Researcher: The target is a PIN domain-containing protein from Actinomycetota, with this sequence: MSLLLDTHVILWWLTDDPALGADLRDRLDHDPDVYVSSASIWEIAMKQASGKLAGPADLPERVVGSGFLPLPIDARHTIEAARLPSIHRDPFDRILVAQARCEELTLVTRDPYCLRYDVAVLEL

The starting design is a 90-residue minibinder: SMLEEFARIYKFAFEKGFEKMRRLVEAGKAPRNEEEYHAVAEEVVARVRKELGGLNKDQKRSVRRAVYAGAKRVWQPWLRRKRALGEVPN

How does it sit on the target?

Modeller: The structures here are computed rather than measured, so every effect on binding is a prediction. Binder helix 3 supplies most of the interface. Its Arg65 lies against target Trp13, Asp29 and Phe68 and hydrogen-bonds to the backbone of Leu28, Asp31, Ser66 and Gly67. Binder Lys57, Arg61, Arg64 and Lys72 form salt bridges with target aspartates, while binder Asp58 pairs with target Arg62.

From binder helix 1, Met2, Leu3, Phe6 and Tyr10 rest along the target between Asp58 and Gly67. Binder His38 and Tyr68 meet target His30.

Researcher: Can you tell me whether the first trial, K57G/S62D, improves or worsens binding?

Modeller: It worsens predicted binding greatly, and the variant cannot be placed reliably. Binder Lys57 pairs with target Asp16, and binder Ser62 hydrogen-bonds to the backbone of target Gly65. Removing a positive charge and adding a negative one probably suits this acidic surface poorly, and glycine may also loosen the helix.

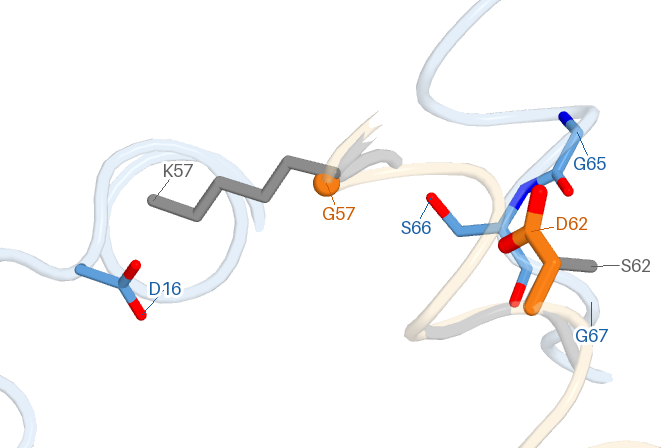
S62D and K57G laid onto the earlier design's pose, with old side chains gray, new ones orange, and target Asp16, Gly65, Ser66 and Gly67 blue. These views use one predicted model apiece and draw its polar contacts as dashes; only those that persist from model to model count as bonds in the text.

Researcher: Would Y10I/D58Q make the binder better?

Modeller: Probably not; it looks worse, with no dependable docking. Glutamine cannot keep binder Asp58's salt bridge to target Arg62, and isoleucine lacks the ring that binder Tyr10 sets against target Gly67. Either loss could be responsible.

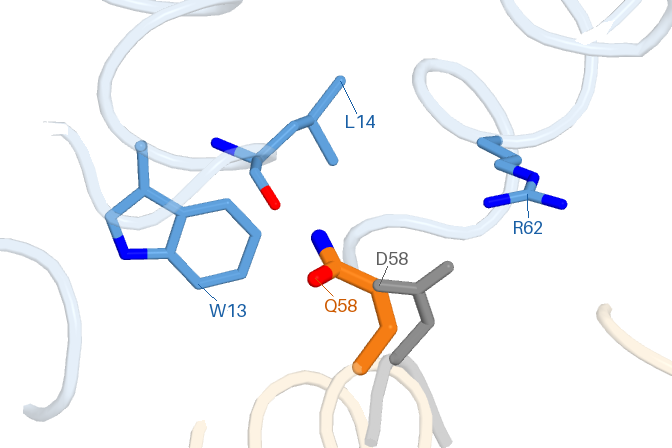
D58Q beside target Trp13, Leu14 and Arg62.

Researcher: Does L3H/D58Y sacrifice binding strength?

Modeller: Yes, a great deal of predicted strength, and the binder's placement becomes uncertain. Binder Leu3 nestles against target Glu61 and Val64, where a more polar histidine may fit poorly. Tyrosine also replaces the charge facing target Arg62 with a bulky neutral ring.

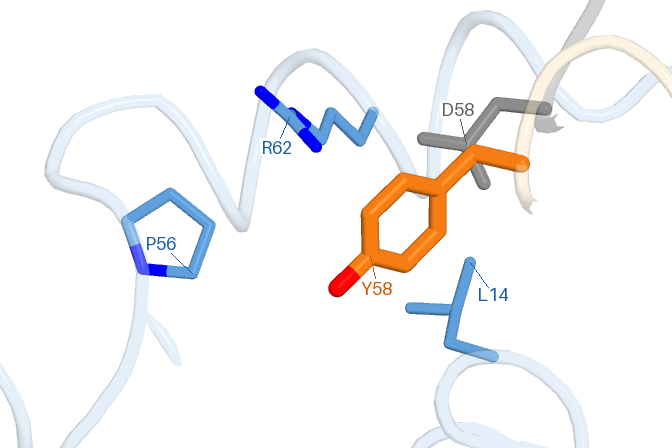
D58Y with target Leu14, Pro56 and Arg62.

Researcher: What is the expected outcome of F6H relative to the current lead, still the starting design?

Modeller: Binding is likely impaired. Like binder Phe6, histidine touches target Gly65, and it adds a hydrogen bond to that backbone. Elsewhere, binder Arg61 loses its salt bridge to target Asp16. The new bond may not repay the cost of taking a polar ring out of water.

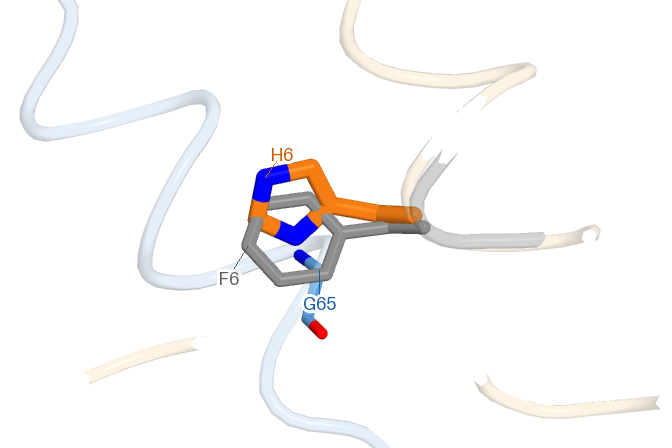
F6H next to target Gly65.

Researcher: Does L3V/F6P improve binding or worsen it?

Modeller: It is predicted to worsen it sharply, leaving no trustworthy arrangement. Valine has less reach than leucine toward target Glu61 and Val64. Proline removes the ring covering target Gly65 and, lacking a backbone amide hydrogen, may distort binder helix 1.

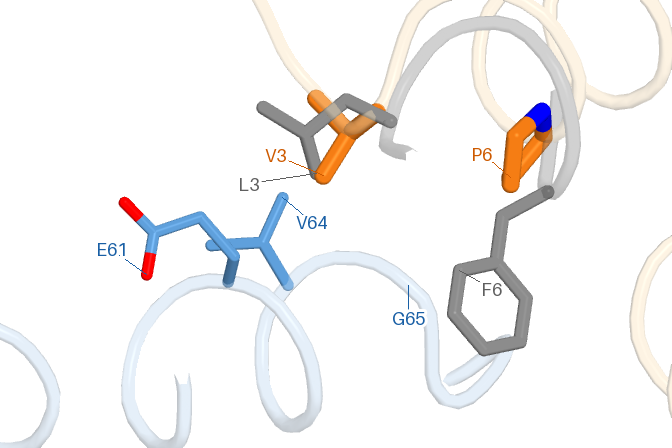
L3V and F6P facing target Glu61, Val64 and Gly65.

Researcher: Would L3S/R65V make a better binder?

Modeller: Probably not; it looks far worse, and its position is unresolved. Valine cannot reproduce binder Arg65's hydrogen bonds to the target backbone, and serine gives up binder Leu3's hydrophobic contact with target Val64. This trial cannot separate the costs.

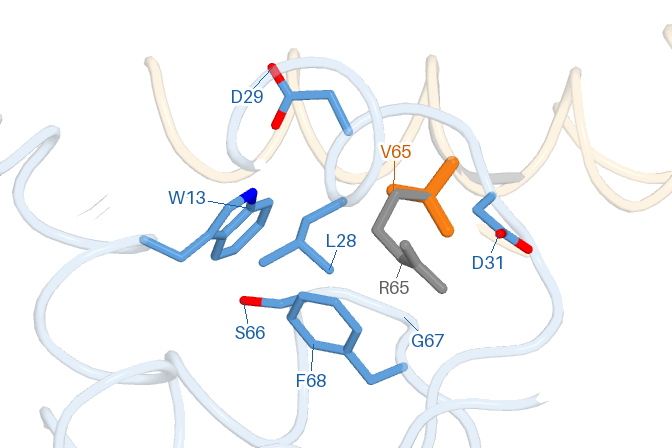
R65V laid onto the earlier design's pose, among target Trp13, Leu28, Asp29, Asp31 and Ser66 to Phe68.

Researcher: Does S62L/K72Y give up binding strength?

Modeller: No, predicted strength improves greatly, and this becomes the current lead. Binder position 62 trades its hydrogen bond to the backbone of target Gly65 for contact with target Ser66. Binder Tyr72 stays against target Pro32, without lysine's salt bridge to target Asp33. Binder Arg64 also loses its bridge to target Asp29.

Aromatic rings stack well on proline, and exposed salt bridges often contribute little, so better packing may outweigh those losses. Neither mutation can take the credit alone.

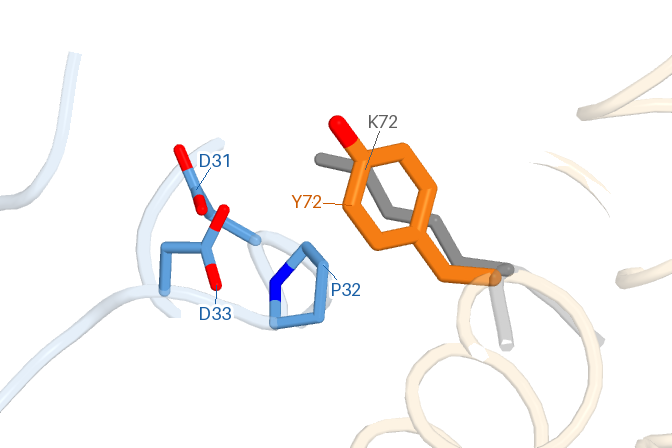
K72Y beside target Asp31, Pro32 and Asp33.

Researcher: Give me the expected outcome of L62I/Y72L against that new lead.

Modeller: Binding is likely much impaired, and no clear docking emerges. Isoleucine branches near the backbone, which may spoil the fit that binder Leu62 has with target Ser66. Leucine at binder position 72 remains hydrophobic but offers target Pro32 no flat ring.

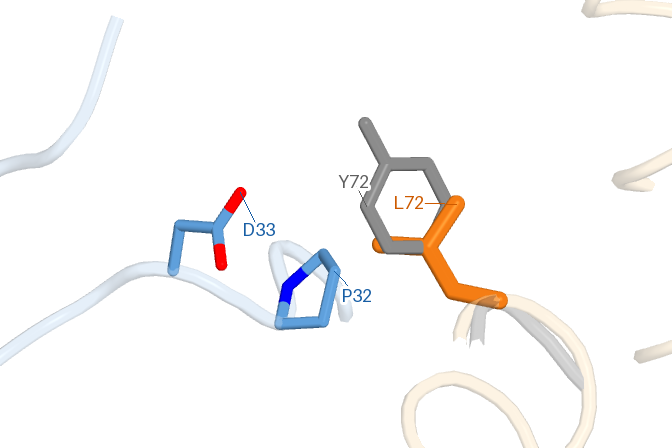
Y72L laid onto the earlier design's pose, near target Pro32 and Asp33.

Researcher: Can you tell me whether R64S helps or hurts binding?

Modeller: It hurts modelled binding badly. Binder Arg64's salt bridge to target Asp26 gives way to a serine hydrogen bond with target His30. A short neutral side chain seems a poor substitute for a long positive one beside target Asp26 and Asp29.

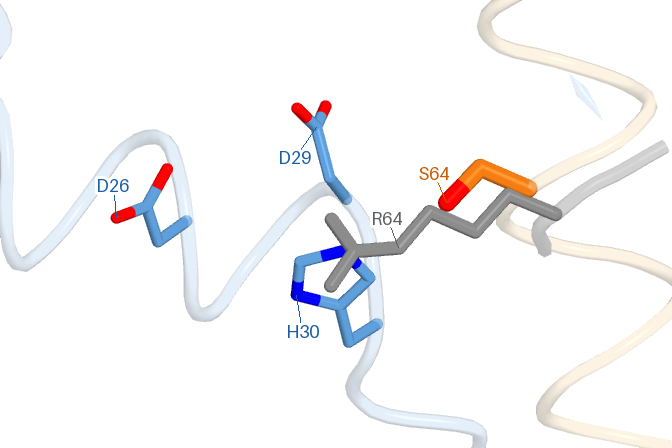
R64S with target Asp26, Asp29 and His30.

Researcher: Would R65F improve the binder?

Modeller: Probably not; it looks far worse and finds no settled position. Phenylalanine could in principle lie against target Trp13 and Phe68, but its ring cannot donate binder Arg65's hydrogen bonds to the target backbone. That suggests bulk alone is insufficient here.

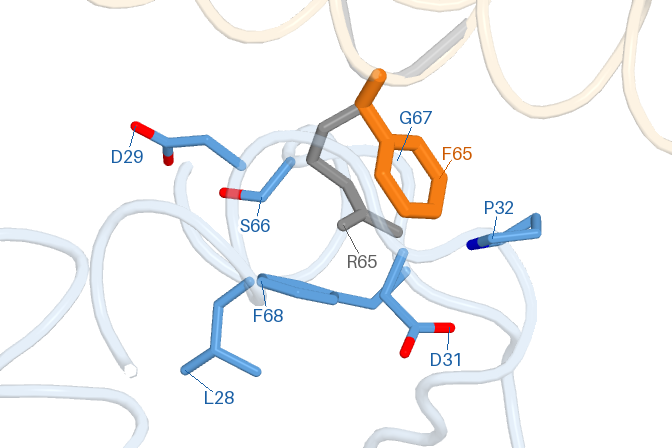
R65F laid onto the earlier design's pose, among target Leu28, Asp29, Asp31, Pro32 and Ser66 to Phe68.

Researcher: Does R64Y sacrifice strength?

Modeller: Yes, the predicted loss is large, and the new contacts are too uncertain to describe. Tyrosine cannot keep binder Arg64's salt bridge to target Asp26. With both small and large neutral replacements faring poorly, the missing charge is a plausible cause.

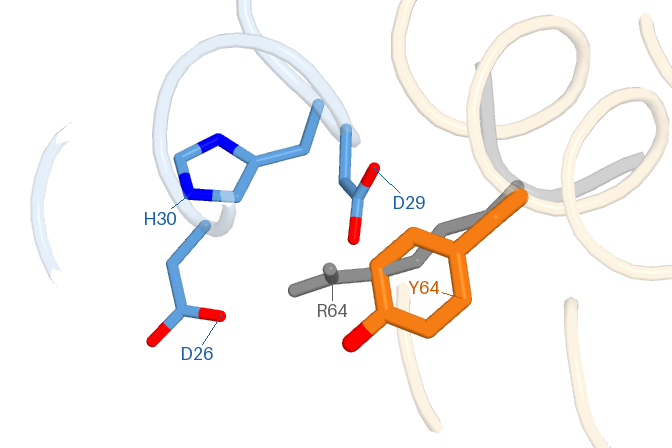
R64Y near target Asp26, Asp29 and His30.

Researcher: What should I expect from R64K relative to the current lead?

Modeller: Binding is likely improved, so R64K joins S62L/K72Y in the current lead. Binder Lys64 rests against target Asp29 instead of bridging to target Asp26. Binder Arg65 gains packing with target Gly67, while binder Met2 loses touch with target Arg62. Lysine keeps the positive charge, and its slimmer tip may let its neighbours settle better, so that particular salt bridge appears dispensable.

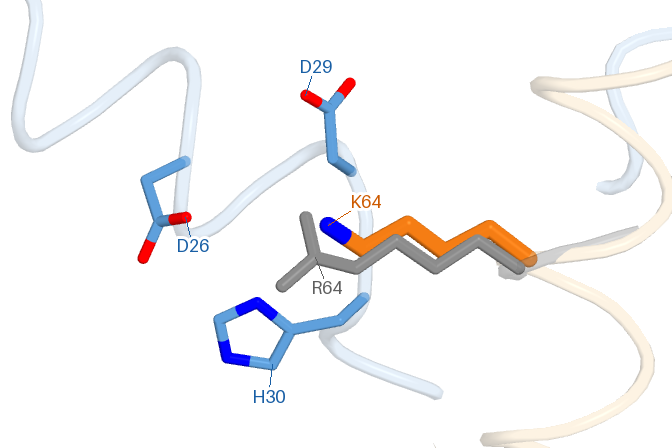
R64K alongside target Asp26, Asp29 and His30.

Researcher: Does Y72E/K82A improve or worsen binding?

Modeller: It worsens computed binding severely, with no reliable placement. Glutamate removes the ring against target Pro32 and brings negative charge near target Asp33. Binder Lys82 has no lasting target contact, so Y72E is the likelier cause, though it is not isolated.

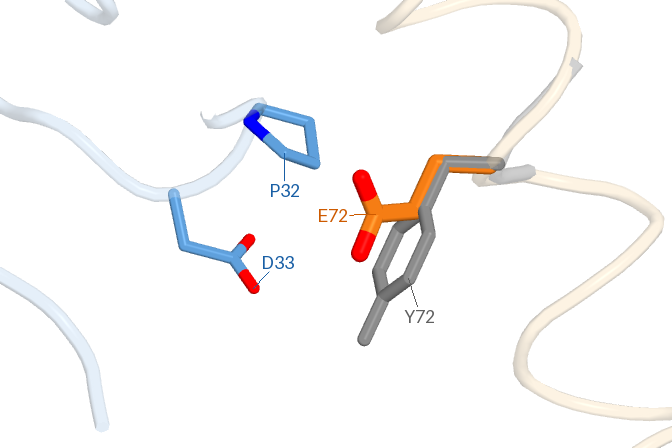
Y72E laid onto the earlier design's pose, beside target Pro32 and Asp33.

Researcher: Would F18L/L62S make the binder better?

Modeller: Probably not; it looks about unchanged, and the current lead stays. Binder position 18, in helix 1, makes no persistent target contact with either residue. Binder Ser62 keeps leucine's contact with target Ser66 and regains the hydrogen bond to the backbone of target Gly65, while binder Phe6 picks up target Arg62. This hints that Tyr72 drove the gain from S62L/K72Y, although the other mutations cloud the comparison.

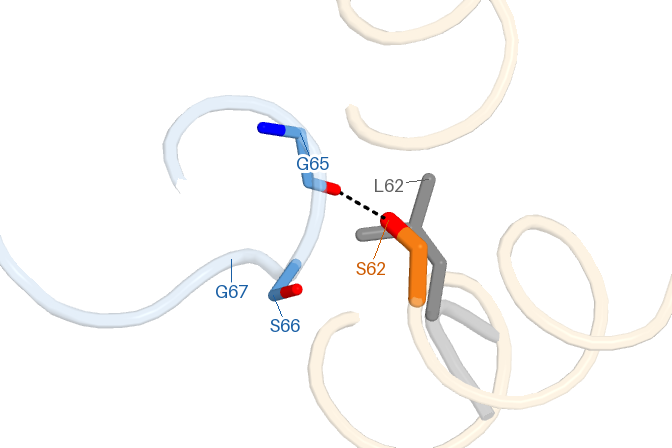
L62S beside target Gly65, Ser66 and Gly67.

Researcher: Does F6I/K64R cost binding strength?

Modeller: Yes, the expected cost is large. Binder Ile6 still touches target Gly65, and binder Arg64 bridges to target Asp26 while contacting Asp29 and His30. Binder Met2 gains target Glu61, but binder Leu62 leaves target Ser66. These contacts do not readily explain so large a drop. Undoing R64K probably contributes, as may losing the flat ring at binder position 6.

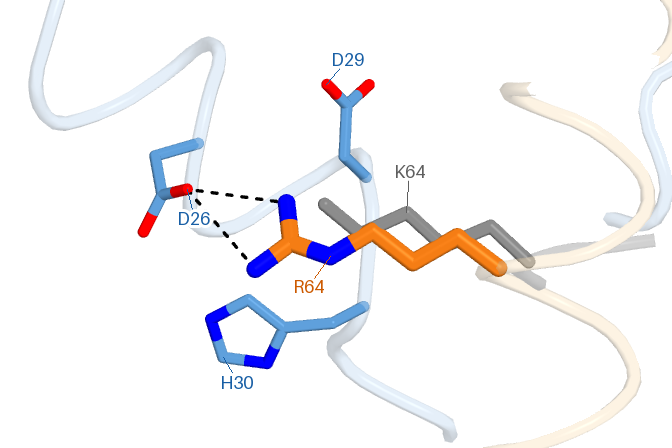
K64R with target Asp26, Asp29 and His30.

Researcher: Report the expected outcome of R61F against the current lead.

Modeller: Binding is likely far weaker, and the complex is poorly defined. Binder Arg61 lies against target Trp13, hydrogen-bonds to its backbone, and forms salt bridges with target Asp16 and Asp29. Phenylalanine might preserve the packing but cannot supply those polar interactions, which probably explains the loss.

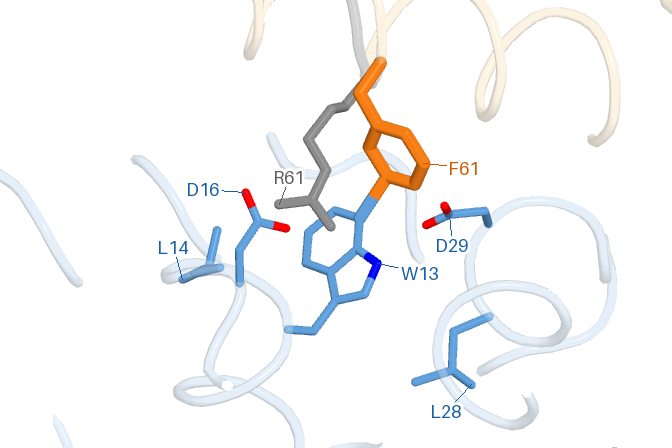
R61F among target Trp13, Leu14, Asp16, Leu28 and Asp29.

Researcher: Can you say whether Y10R/D58T improves or worsens binding?

Modeller: It worsens predicted binding by a wide margin. Binder Arg10 only grazes target Gly67, where tyrosine sits closely, and binder Thr58 just brushes target Arg62, where aspartate forms a salt bridge. Both contacts thin out, so either could matter.

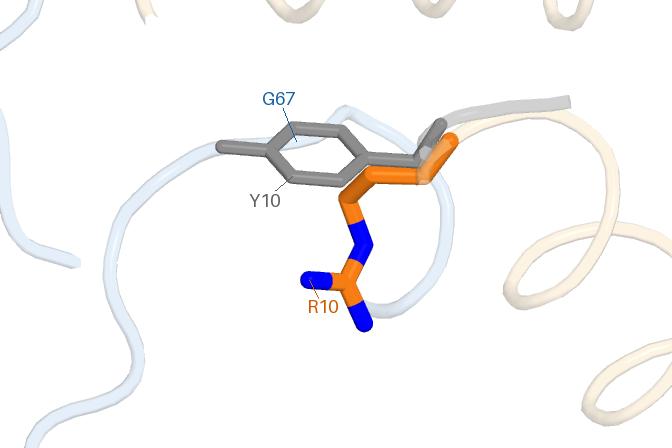
Y10R next to target Gly67.

Researcher: Would Y10W/K57L be an improvement?

Modeller: Probably not; it looks far worse. Binder Trp10 keeps the contact with target Gly67, but binder Leu57 loses lysine's bridge to target Asp16 and finds no regular partner. Binder Arg61 also loses Asp16 and sits near the like-charged target Arg25.

Binder Leu3 and Arg65 lose packing with target Val64 and Gly67 respectively, although binder Met2 gains target Glu61 and Arg62. The interface seems to shift, perhaps through the lost charge, the larger ring, or both.

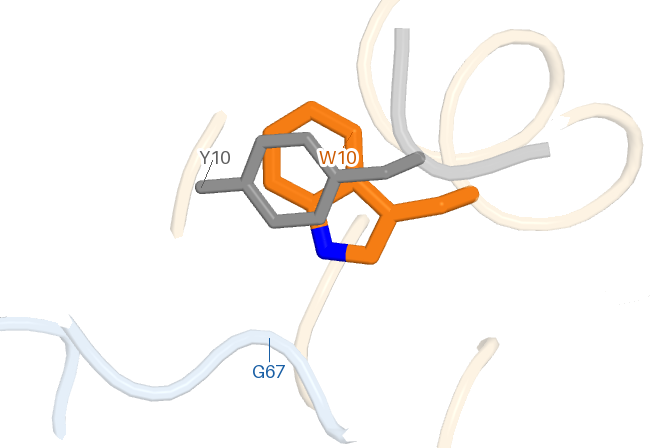
Y10W beside target Gly67.

Researcher: Does L62V sacrifice binding strength?

Modeller: Yes, predicted strength falls. Binder Val62 still meets target Ser66, and binder Met2 gains target Arg62, so the contacts offer no clear explanation. Since both leucine and the small serine appear acceptable, size is unlikely to be the issue. Valine's branching near the backbone may suit this helical site poorly.

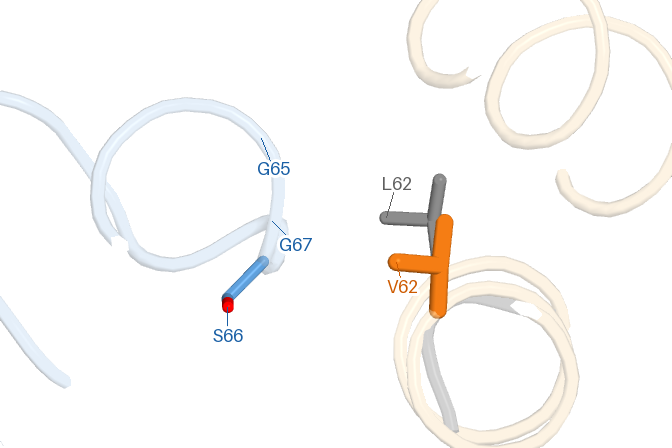
L62V near target Gly65, Ser66 and Gly67.

Researcher: Which design comes out best overall?

Modeller: The one carrying S62L/R64K/K72Y, which has a confidently modelled interface and is predicted to bind far better than the start. Its sequence is: SMLEEFARIYKFAFEKGFEKMRRLVEAGKAPRNEEEYHAVAEEVVARVRKELGGLNKDQKRLVKRAVYAGAYRVWQPWLRRKRALGEVPN

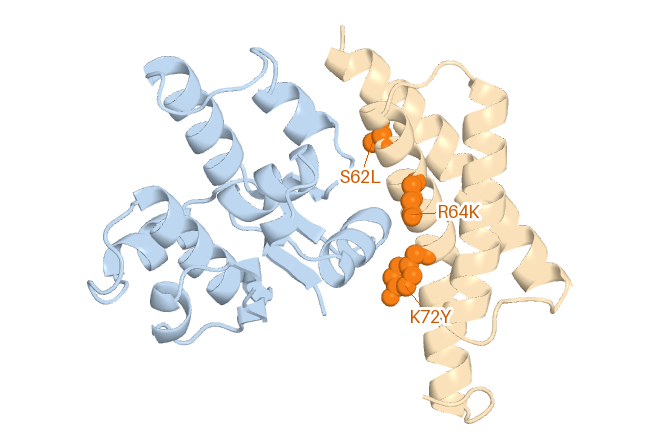
The whole final complex, with the target pale blue, the binder pale orange, and side chains that differ from the start as orange spheres.

Researcher: What does this target want from a binder?

Modeller: The predictions favor a positively charged helix 3 against the target's acidic surface. Single mutations give the clearest evidence: binder Arg61 for target Trp13, Asp16 and Asp29, binder Arg65 for the target backbone, and a positive residue at binder position 64, preferably lysine. On helix 1, they favor phenylalanine over histidine at position 6, against target Gly65.

With less certainty, since these mutations come in pairs, they favor binder Tyr72 on target Pro32, binder Lys57 and Asp58 opposite target Asp16 and Arg62, and binder Leu3 and Tyr10 against target Val64 and Gly67. Binder position 62 appears to accept leucine or serine.

On the binder, the predictions argue against aromatic replacements at 61, 64 or 65, serine at 64, acidic residues at 62 or 72, valine or isoleucine at 62, and glycine or proline in the contacting helices.